# Antibody recognition of a DUF2249 domain-containing protein

The target is a DUF2249 domain-containing protein from Bacteroidota: MPTEKQEEIILNIPKVEPQQKHALIFKVFETQQPGASFIIHNNHDPKPVFYQLQALHGDTFSWDYLQQGPQWWDIRVSKNLESSK

The starting antibody Fv, numbered sequentially along each chain, is: VH: EVQLVQSGAEVKKPGASVKVSCKASGYSISGSYFHWVRQAPGQGLEWIGGIYVANGETKYRQKFQGRVTMTADTSTSTVYMELSSLRSEDTAVYYCARLQKVISPNRTSYTVTVWGQGTLVTVSS VL: DVQVTQSPSSLSASVGDRVTITCRSSQSLEDSNGDSGLSWYLHKPGKAPQLLIYEIDSQASGVPDRFSGSGSGTDFTLTISSLQPEDFATYYCMQVRNLRLTFGQGTKVEIK

Modelled complex:
Amino acid sequence: MPTEKQEEIILNIPKVEPQQKHALIFKVFETQQPGASFIIHNNHDPKPVFYQLQALHGDTFSWDYLQQGPQWWDIRVSKNLESSK
Amino acid sequence: EVQLVQSGAEVKKPGASVKVSCKASGYSISGSYFHWVRQAPGQGLEWIGGIYVANGETKYRQKFQGRVTMTADTSTSTVYMELSSLRSEDTAVYYCARLQKVISPNRTSYTVTVWGQGTLVTVSS
Amino acid sequence: DVQVTQSPSSLSASVGDRVTITCRSSQSLEDSNGDSGLSWYLHKPGKAPQLLIYEIDSQASGVPDRFSGSGSGTDFTLTISSLQPEDFATYYCMQVRNLRLTFGQGTKVEIK
Repeated sequence: MPTEKQEEIILNIPKVEPQQKHALIFKVFETQQPGASFIIHNNHDPKPVFYQLQALHGDTFSWDYLQQGPQWWDIRVSKNLESSK
Repeated sequence: EVQLVQSGAEVKKPGASVKVSCKASGYSISGSYFHWVRQAPGQGLEWIGGIYVANGETKYRQKFQGRVTMTADTSTSTVYMELSSLRSEDTAVYYCARLQKVISPNRTSYTVTVWGQGTLVTVSS
Repeated sequence: DVQVTQSPSSLSASVGDRVTITCRSSQSLEDSNGDSGLSWYLHKPGKAPQLLIYEIDSQASGVPDRFSGSGSGTDFTLTISSLQPEDFATYYCMQVRNLRLTFGQGTKVEIK
């Protein structure tokens, strides 16, 4: 089996079933390696997801708007590097 | 930020080979698909082939099969395209491109989000 | 082999015009096994191509709202709702199928 790789992926949220959108975002975040990122592409501001990630994971990630509407929101969510070596 | 930086312009004679490099910065290339696309003067964009870096698997457009070789060196984050038996019709700007995975619930789709700056290859007698 | 045909090959338009470019593929995206996609690119001489639309109708980050995509099956459309001076370029649709890329022949948009 190929080893999983840390490429940055785009989550095309408007095409996800409404009841699955939230679960997909959290699953992707939780499986990211330290230092990896993914992009949320959405048709409205997913700011509630930021607050929920912060509540669950604290300051372990960054949230960077690449586009802030009016029609499309794109956010890079980056998981912080671990300090261990 | 992710950037793809290609080697400089080349002038070649018919029958020679050219090897164009494409160095990625800002991320690991091992899990990525890299493709090569060219544009001859007055022509559209033409796909040449691609490579999956992790295992070295390649796919080439049939018209280039037998003349093109794509390789990658993960230690230098560089992908290469070598085109042999050059003809004047191979004069073009050659682009490297990174295919990015887009997740949808029923399918994985792909698009090109990052392009190299292009490498002019001129084949003339 | 997938074939992708754009229409028109070129057009002349004025700033402010609505521009529509079509793309027809010989193979439906709906018949693929998930390694497919349909995207649109802008290309100006001396510059790398720029992604505009991916997955039929999703705008790439930083692309102005005047660019939109639509379609299904084999027929796809790029629309520029109000042409701006910086939009004079050649536009390409591209289909990914089985990790192979097929570009349309391009549509050159020129200022009238």

Every structure described, and every gain, loss or tie in binding, is computed rather than measured.

## Mutant 1

Predicted affinity after heavy-chain p.Gln100Asp + light-chain p.Asp57Glu stands far below that of the starting design, which remains the template. In the template, heavy-chain Gln100 rests against target Ile10, and light-chain Asp57 forms a salt bridge with target Lys15. The mutant cannot be placed reliably, although charge beside the nonpolar isoleucine is a plausible liability.

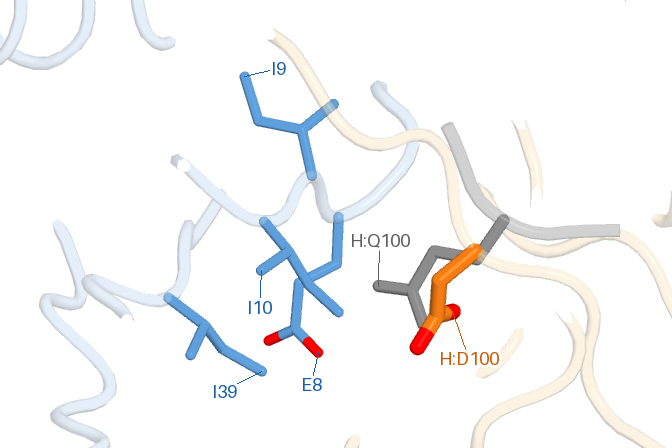
Heavy-chain p.Gln100Asp is shown with the old side chain gray, the new one orange, and target Glu8, Ile9, Ile10 and Ile39 blue. Here and below, any dashes link polar atoms that lie close in one sampled model; only those that persist from model to model count as bonds in the text.

## Mutant 2

Given heavy-chain p.Ile103Phe + light-chain p.Ile56Thr, the mutant is expected to surpass the template in binding, and replaces it. Heavy-chain Ile103 contacts target Ile9 and Leu11, whereas phenylalanine spans Leu11 and Leu24, keeping the backbone hydrogen bond to Ile10 but not Asn12. Light-chain residue 56 makes no steady contact either way, so the ring's hydrophobic reach is the likelier cause.

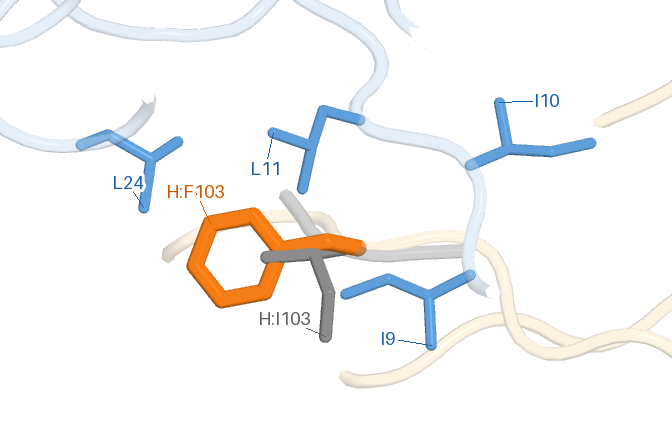
Heavy-chain p.Ile103Phe appears beside target Ile9, Ile10, Leu11 and Leu24.

## Mutant 3

Heavy-chain p.Lys101Trp + light-chain p.Glu55Ser + light-chain p.Gln59Ser appears to impair modelled binding severely. In the template, heavy-chain Lys101 lies along target Ile9, light-chain Glu55 hydrogen-bonds to target Asn12, and light-chain Gln59 touches target Trp72. No dependable complex emerges to show which change matters.

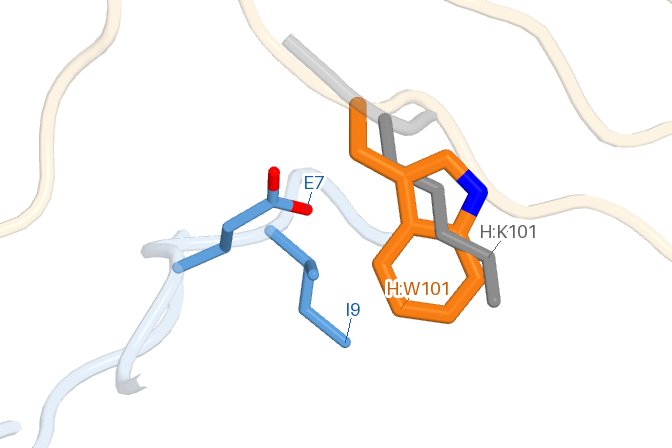
Heavy-chain p.Lys101Trp is drawn with target Glu7 and Ile9.

## Mutant 4

It seems that heavy-chain p.Ser30Thr + p.Tyr33His + p.Pro105Gly is highly favorable to predicted binding, and all three enter the template. Heavy-chain Thr30 settles against target Lys5, which serine only grazes, and heavy-chain His33 hydrogen-bonds to target Glu7, where tyrosine has no steady partner. Glycine loosens proline's contact with target Val16 but may let the loop relax. Heavy-chain Arg98 also gains a salt bridge with target Glu8. The individual contributions are unresolved.

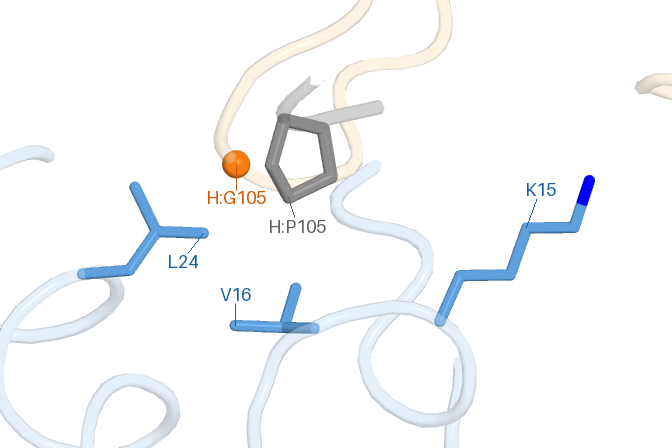
Heavy-chain p.Pro105Gly appears near target Lys15, Val16 and Leu24.

## Mutant 5

As far as computed binding goes, heavy-chain p.Phe103Arg + p.Gly105Ala is detrimental. Arginine retains phenylalanine's contacts with target Leu11 and Leu24 but brings positive charge to this hydrophobic patch, close to target Lys27. Alanine meets target Val16 more fully than glycine does, yet may restrict the loop.

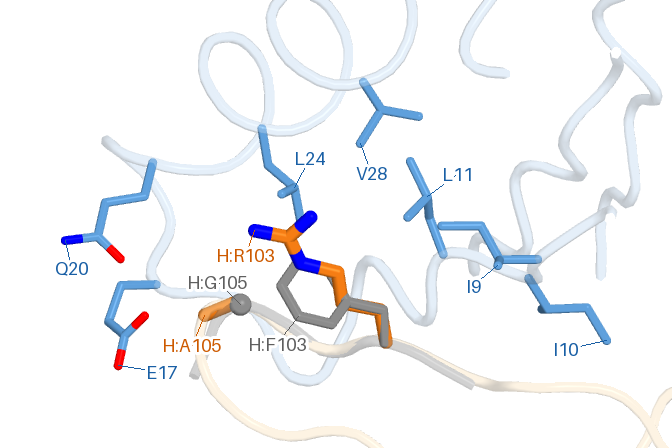
Heavy-chain p.Phe103Arg + p.Gly105Ala is shown with target residues including Ile9, Leu11 and Leu24.

## Mutant 6

The prediction for heavy-chain p.Ser104Ile + light-chain p.Gln59Ala is that it hardly matters for binding, so the template stays. Isoleucine presses against target Asn12 and Lys15, which serine merely brushes. Alanine touches target Trp72 but loses glutamine's hydrogen bond to it. Gains and losses, here and elsewhere, may cancel.

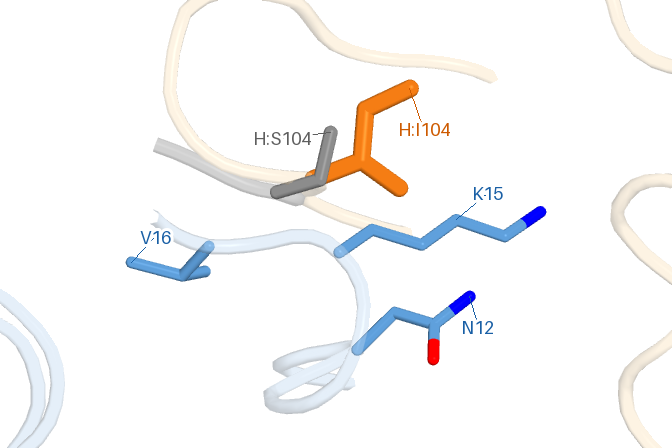
Heavy-chain p.Ser104Ile is drawn with target Asn12, Lys15 and Val16.

## Mutant 7

Modelled affinity after heavy-chain p.Arg98Tyr + light-chain p.Glu55Tyr stands far below the template's. Tyrosine cannot reproduce the arginine's salt bridge with target Glu8, and its bulk may disrupt the glutamate's bonding site at target Asn12 and Lys15. The mutant's placement is too uncertain to confirm this.

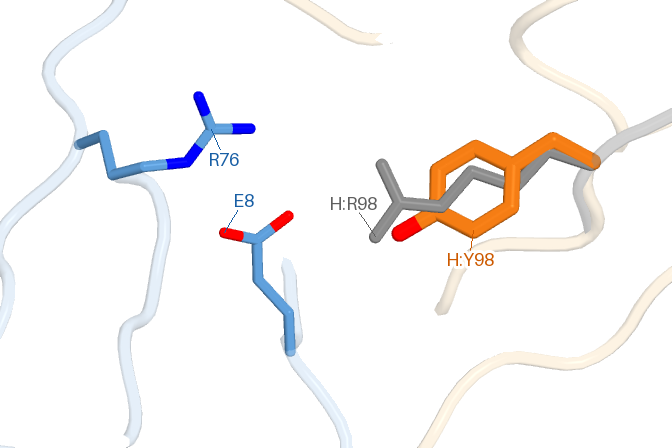
Heavy-chain p.Arg98Tyr is overlaid on the earlier design's pose, beside target Glu8 and Arg76.

## Mutant 8

Given heavy-chain p.Thr108Ile + light-chain p.Tyr54Phe, the mutant is expected to bind better, and becomes the template. The light-chain framework ring trades its hydrogen bond to target His41 for close contact with His41 and Asn12, suggesting that the hydroxyl is dispensable. Light-chain Gln59 gains a backbone hydrogen bond to target His41. Heavy-chain residue 108 has no lasting contact in either form, so any contribution is presumably indirect.

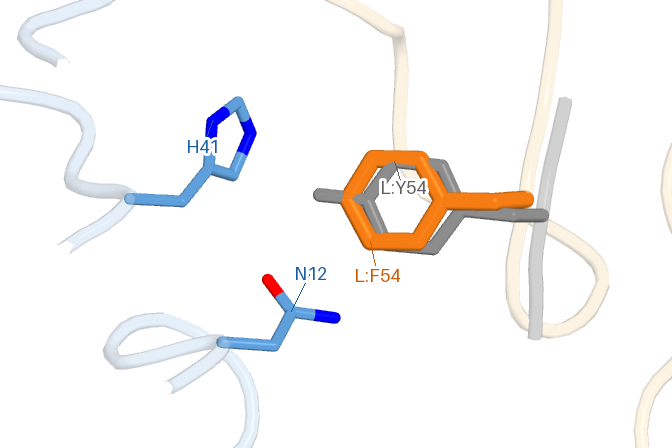
Light-chain p.Tyr54Phe appears beside target Asn12 and His41.

## Mutant 9

Heavy-chain p.Tyr52Lys + light-chain p.Glu55Arg appears to impair predicted binding. Lysine exchanges tyrosine's hydrogen bond to the target Lys5 backbone for a salt bridge with target Glu4. Arginine loses glutamate's hold on target Asn12 and Lys15, perhaps because Lys15 repels the reversed charge.

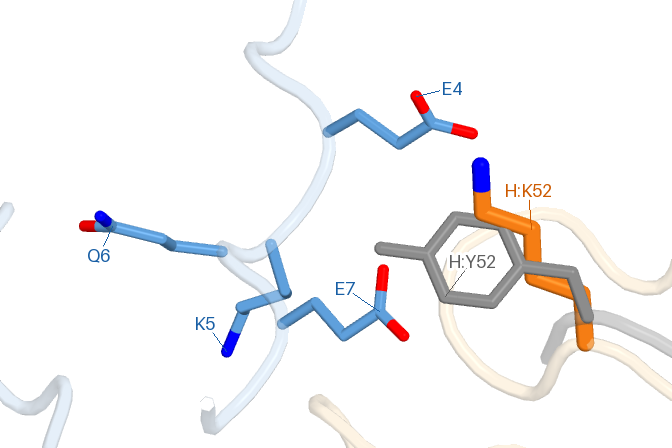
Heavy-chain p.Tyr52Lys is shown with target Glu4 through Glu7.

## Mutant 10

Placed in the template, heavy-chain p.Gln100Met + heavy-chain p.Lys101Glu + light-chain p.Ser61Ile seems very unfavorable to computed binding. Methionine keeps glutamine's contact with target Ile10 but drops its hydrogen bond to the Glu8 backbone. Glutamate forfeits lysine's salt bridge with target Glu7, and isoleucine touches target Asp74 without serine's hydrogen bond. Each removes a polar interaction, so all may contribute.

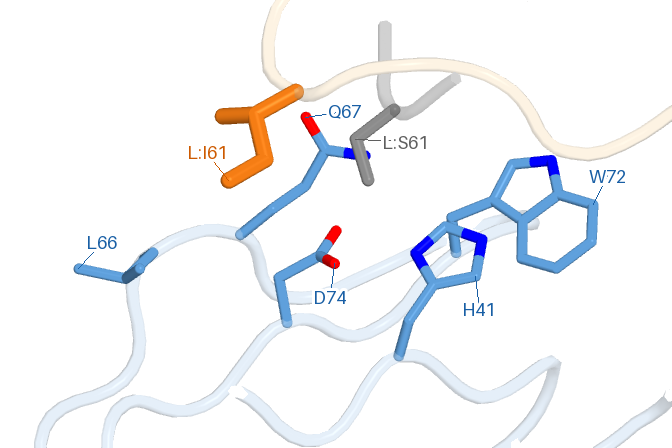
Light-chain p.Ser61Ile is drawn among target His41, Leu66, Gln67, Trp72 and Asp74.

## Mutant 11

For modelled binding, heavy-chain p.Gly31Gln + p.Gln100Arg + p.Lys101Asn is strongly detrimental. Heavy-chain Gln31 bonds to target Gln6 in place of glycine's backbone pairing with Glu8. Arginine forms a salt bridge with target Glu8 but loses the bond to its backbone and approaches the positive Arg76. Asparagine reduces lysine's salt bridge with target Glu7 to a hydrogen bond. The new contacts seem poor replacements.

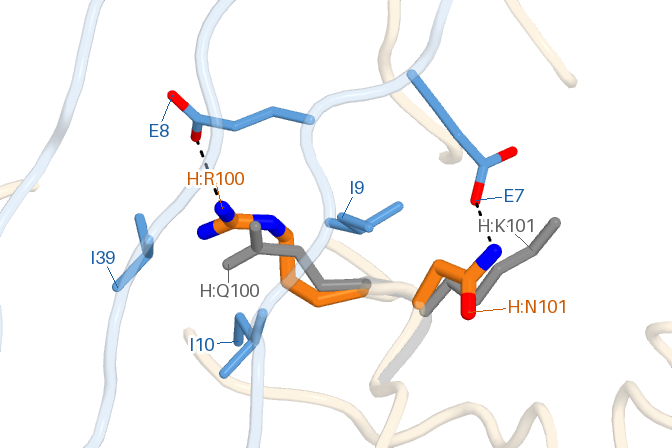
Heavy-chain p.Gln100Arg + p.Lys101Asn appears with target Glu7 through Ile10, and Ile39.

## Mutant 12

The prediction for heavy-chain p.Tyr27Arg + heavy-chain p.Val102Met + light-chain p.Phe54Ala is that it hurts binding greatly. Where tyrosine leans on target Arg76, arginine sets like charges together, despite bonding to target Glu8 and Ser37. Methionine extends valine's contact from target Ile10 to Asn12, while alanine abandons Asn12 and His41. Repulsion and the missing light-chain ring plausibly outweigh the additions.

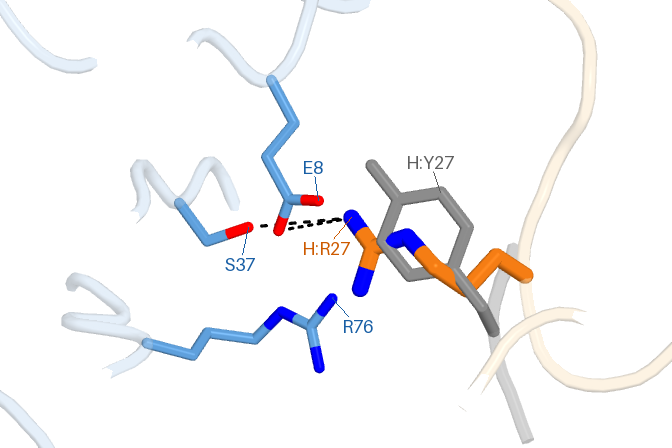
Heavy-chain p.Tyr27Arg is shown beside target Glu8, Ser37 and Arg76.

## Mutant 13

Computed affinity after heavy-chain p.Ser104Thr + heavy-chain p.Gly105Val + light-chain p.Ala60Met stands far below the template's. Replacing residues that only skim the surface, threonine meets target Val16, and valine meets target Gln20 and Leu24. Methionine, like alanine, scarcely reaches target Trp72. Heavy-chain Gly31 loses its backbone bond to target Glu8, suggesting that the branched residues shift the fit.

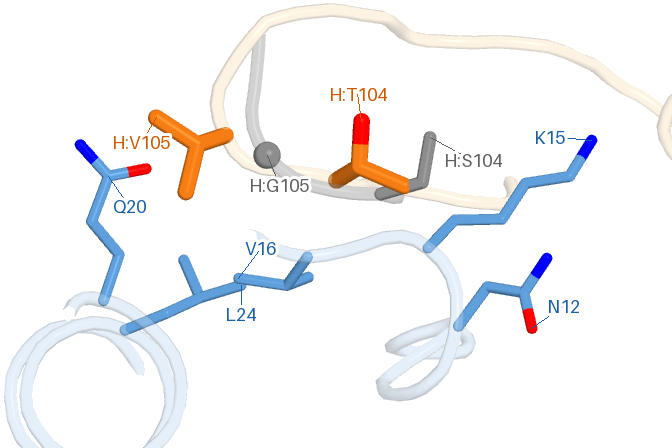
Heavy-chain p.Ser104Thr + p.Gly105Val is drawn with target Asn12, Lys15, Val16, Gln20 and Leu24.

## Mutant 14

Given heavy-chain p.Gly105Val + light-chain p.Ser58Thr, binding is expected to fall far short of the template's. Valine here rests on target Val16, and threonine preserves serine's hydrogen bond to target Asn12. However, light-chain Phe54 loses contact with that asparagine, and heavy-chain Gly31 again loses its bond to target Glu8. The recurrence casts suspicion on valine without isolating it.

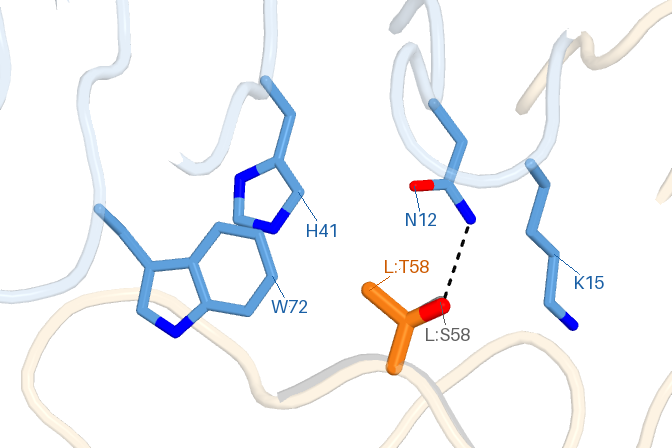
Light-chain p.Ser58Thr appears among target Asn12, Lys15, His41 and Trp72.

## Mutant 15

Heavy-chain p.Gln100Phe + p.Val102Leu appears to weaken predicted binding sharply. Both positions still contact target Ile10, and phenylalanine also reaches target Ile39, but glutamine's hydrogen bond to the target Glu8 backbone disappears. Extra hydrophobic bulk apparently cannot compensate, and may crowd the strand.

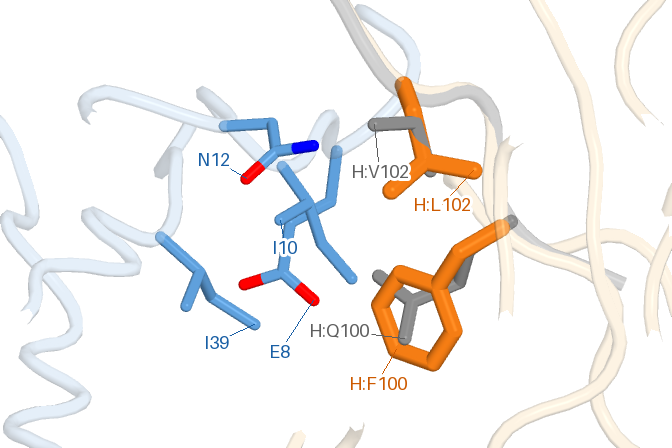
Heavy-chain p.Gln100Phe + p.Val102Leu is shown with target Glu8, Ile10, Asn12 and Ile39.

## Mutant 16

It seems that heavy-chain p.Phe103Arg + light-chain p.Phe54Ser + light-chain p.Ser58Gly is highly unfavorable to modelled binding. Arginine keeps phenylalanine's backbone pairing but again places charge against target Leu11 and Leu24. The smaller light-chain residues surrender the ring's contact with target Asn12 and His41 and the hydrogen bond to Asn12, probably compounding the cost.

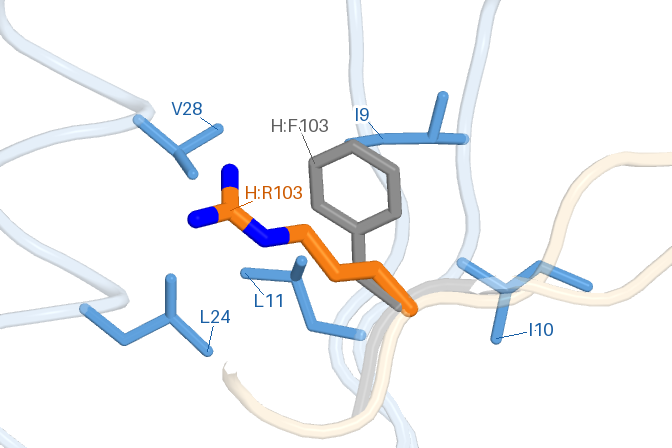
Heavy-chain p.Phe103Arg is drawn beside target Ile9, Ile10, Leu11, Leu24 and Val28.

## Mutant 17

As far as predicted binding goes, heavy-chain p.Gly31Asp + p.Val102Asn + p.Phe103Ser is severely detrimental. Aspartate loses glycine's backbone bond to target Glu8, and asparagine retains little of valine's contact with target Ile10. Serine keeps the backbone pairing but touches target Ile9 instead of Leu11. That pairing seems insufficient without the surrounding contacts.

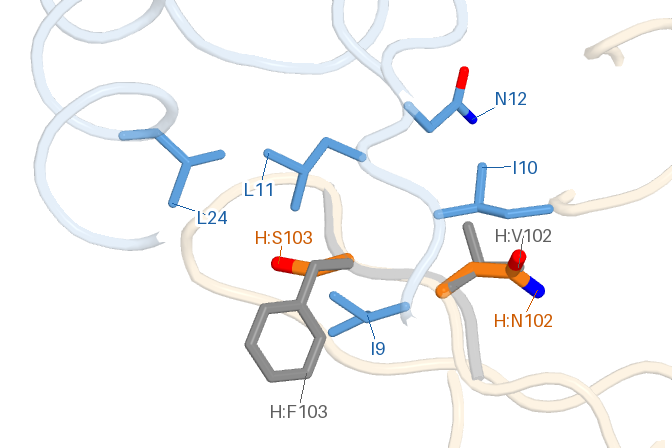
Heavy-chain p.Val102Asn + p.Phe103Ser appears with target Ile9 through Asn12, and Leu24.

## The resulting design

Mutant 8 is the best overall, with a confidently modelled interface and predicted binding far above the starting design's. It carries heavy-chain p.Ser30Thr + p.Tyr33His + p.Ile103Phe + p.Pro105Gly + p.Thr108Ile and light-chain p.Tyr54Phe + p.Ile56Thr.

Its sequence is: VH: EVQLVQSGAEVKKPGASVKVSCKASGYSITGSHFHWVRQAPGQGLEWIGGIYVANGETKYRQKFQGRVTMTADTSTSTVYMELSSLRSEDTAVYYCARLQKVFSGNRISYTVTVWGQGTLVTVSS VL: DVQVTQSPSSLSASVGDRVTITCRSSQSLEDSNGDSGLSWYLHKPGKAPQLLIFETDSQASGVPDRFSGSGSGTDFTLTISSLQPEDFATYYCMQVRNLRLTFGQGTKVEIK

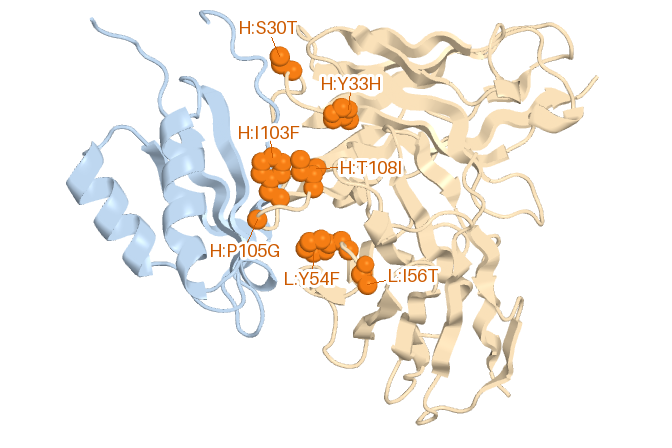
The final complex shows the target in pale blue and the antibody in pale orange, with side chains that differ from the start as orange spheres.

## What the target asks of a binder

No substitution is tested alone, so each preference is an inference. The predictions favor a heavy-chain CDR3 that pairs its backbone with the target strand at Ile10 and Asn12, with compact Val102 and aromatic Phe103 of the heavy chain covering the strand's hydrophobic side chains. Target Glu7 and Glu8 suit positive charges at heavy-chain Arg98 and Lys101 and neutral hydrogen-bonding groups at heavy-chain His33 and Gln100. Glycine is favored at heavy-chain positions 31 and 105.

Around target Asn12, Lys15 and His41, the predictions favor a light-chain surface of aromatic Phe54, acidic Glu55 and Asp57, and small, polar Ser58. They disfavor reversed charges, arginine near target Leu24, further positive charge near target Arg76, and bulk that adds contact at the expense of hydrogen bonds to the target backbone.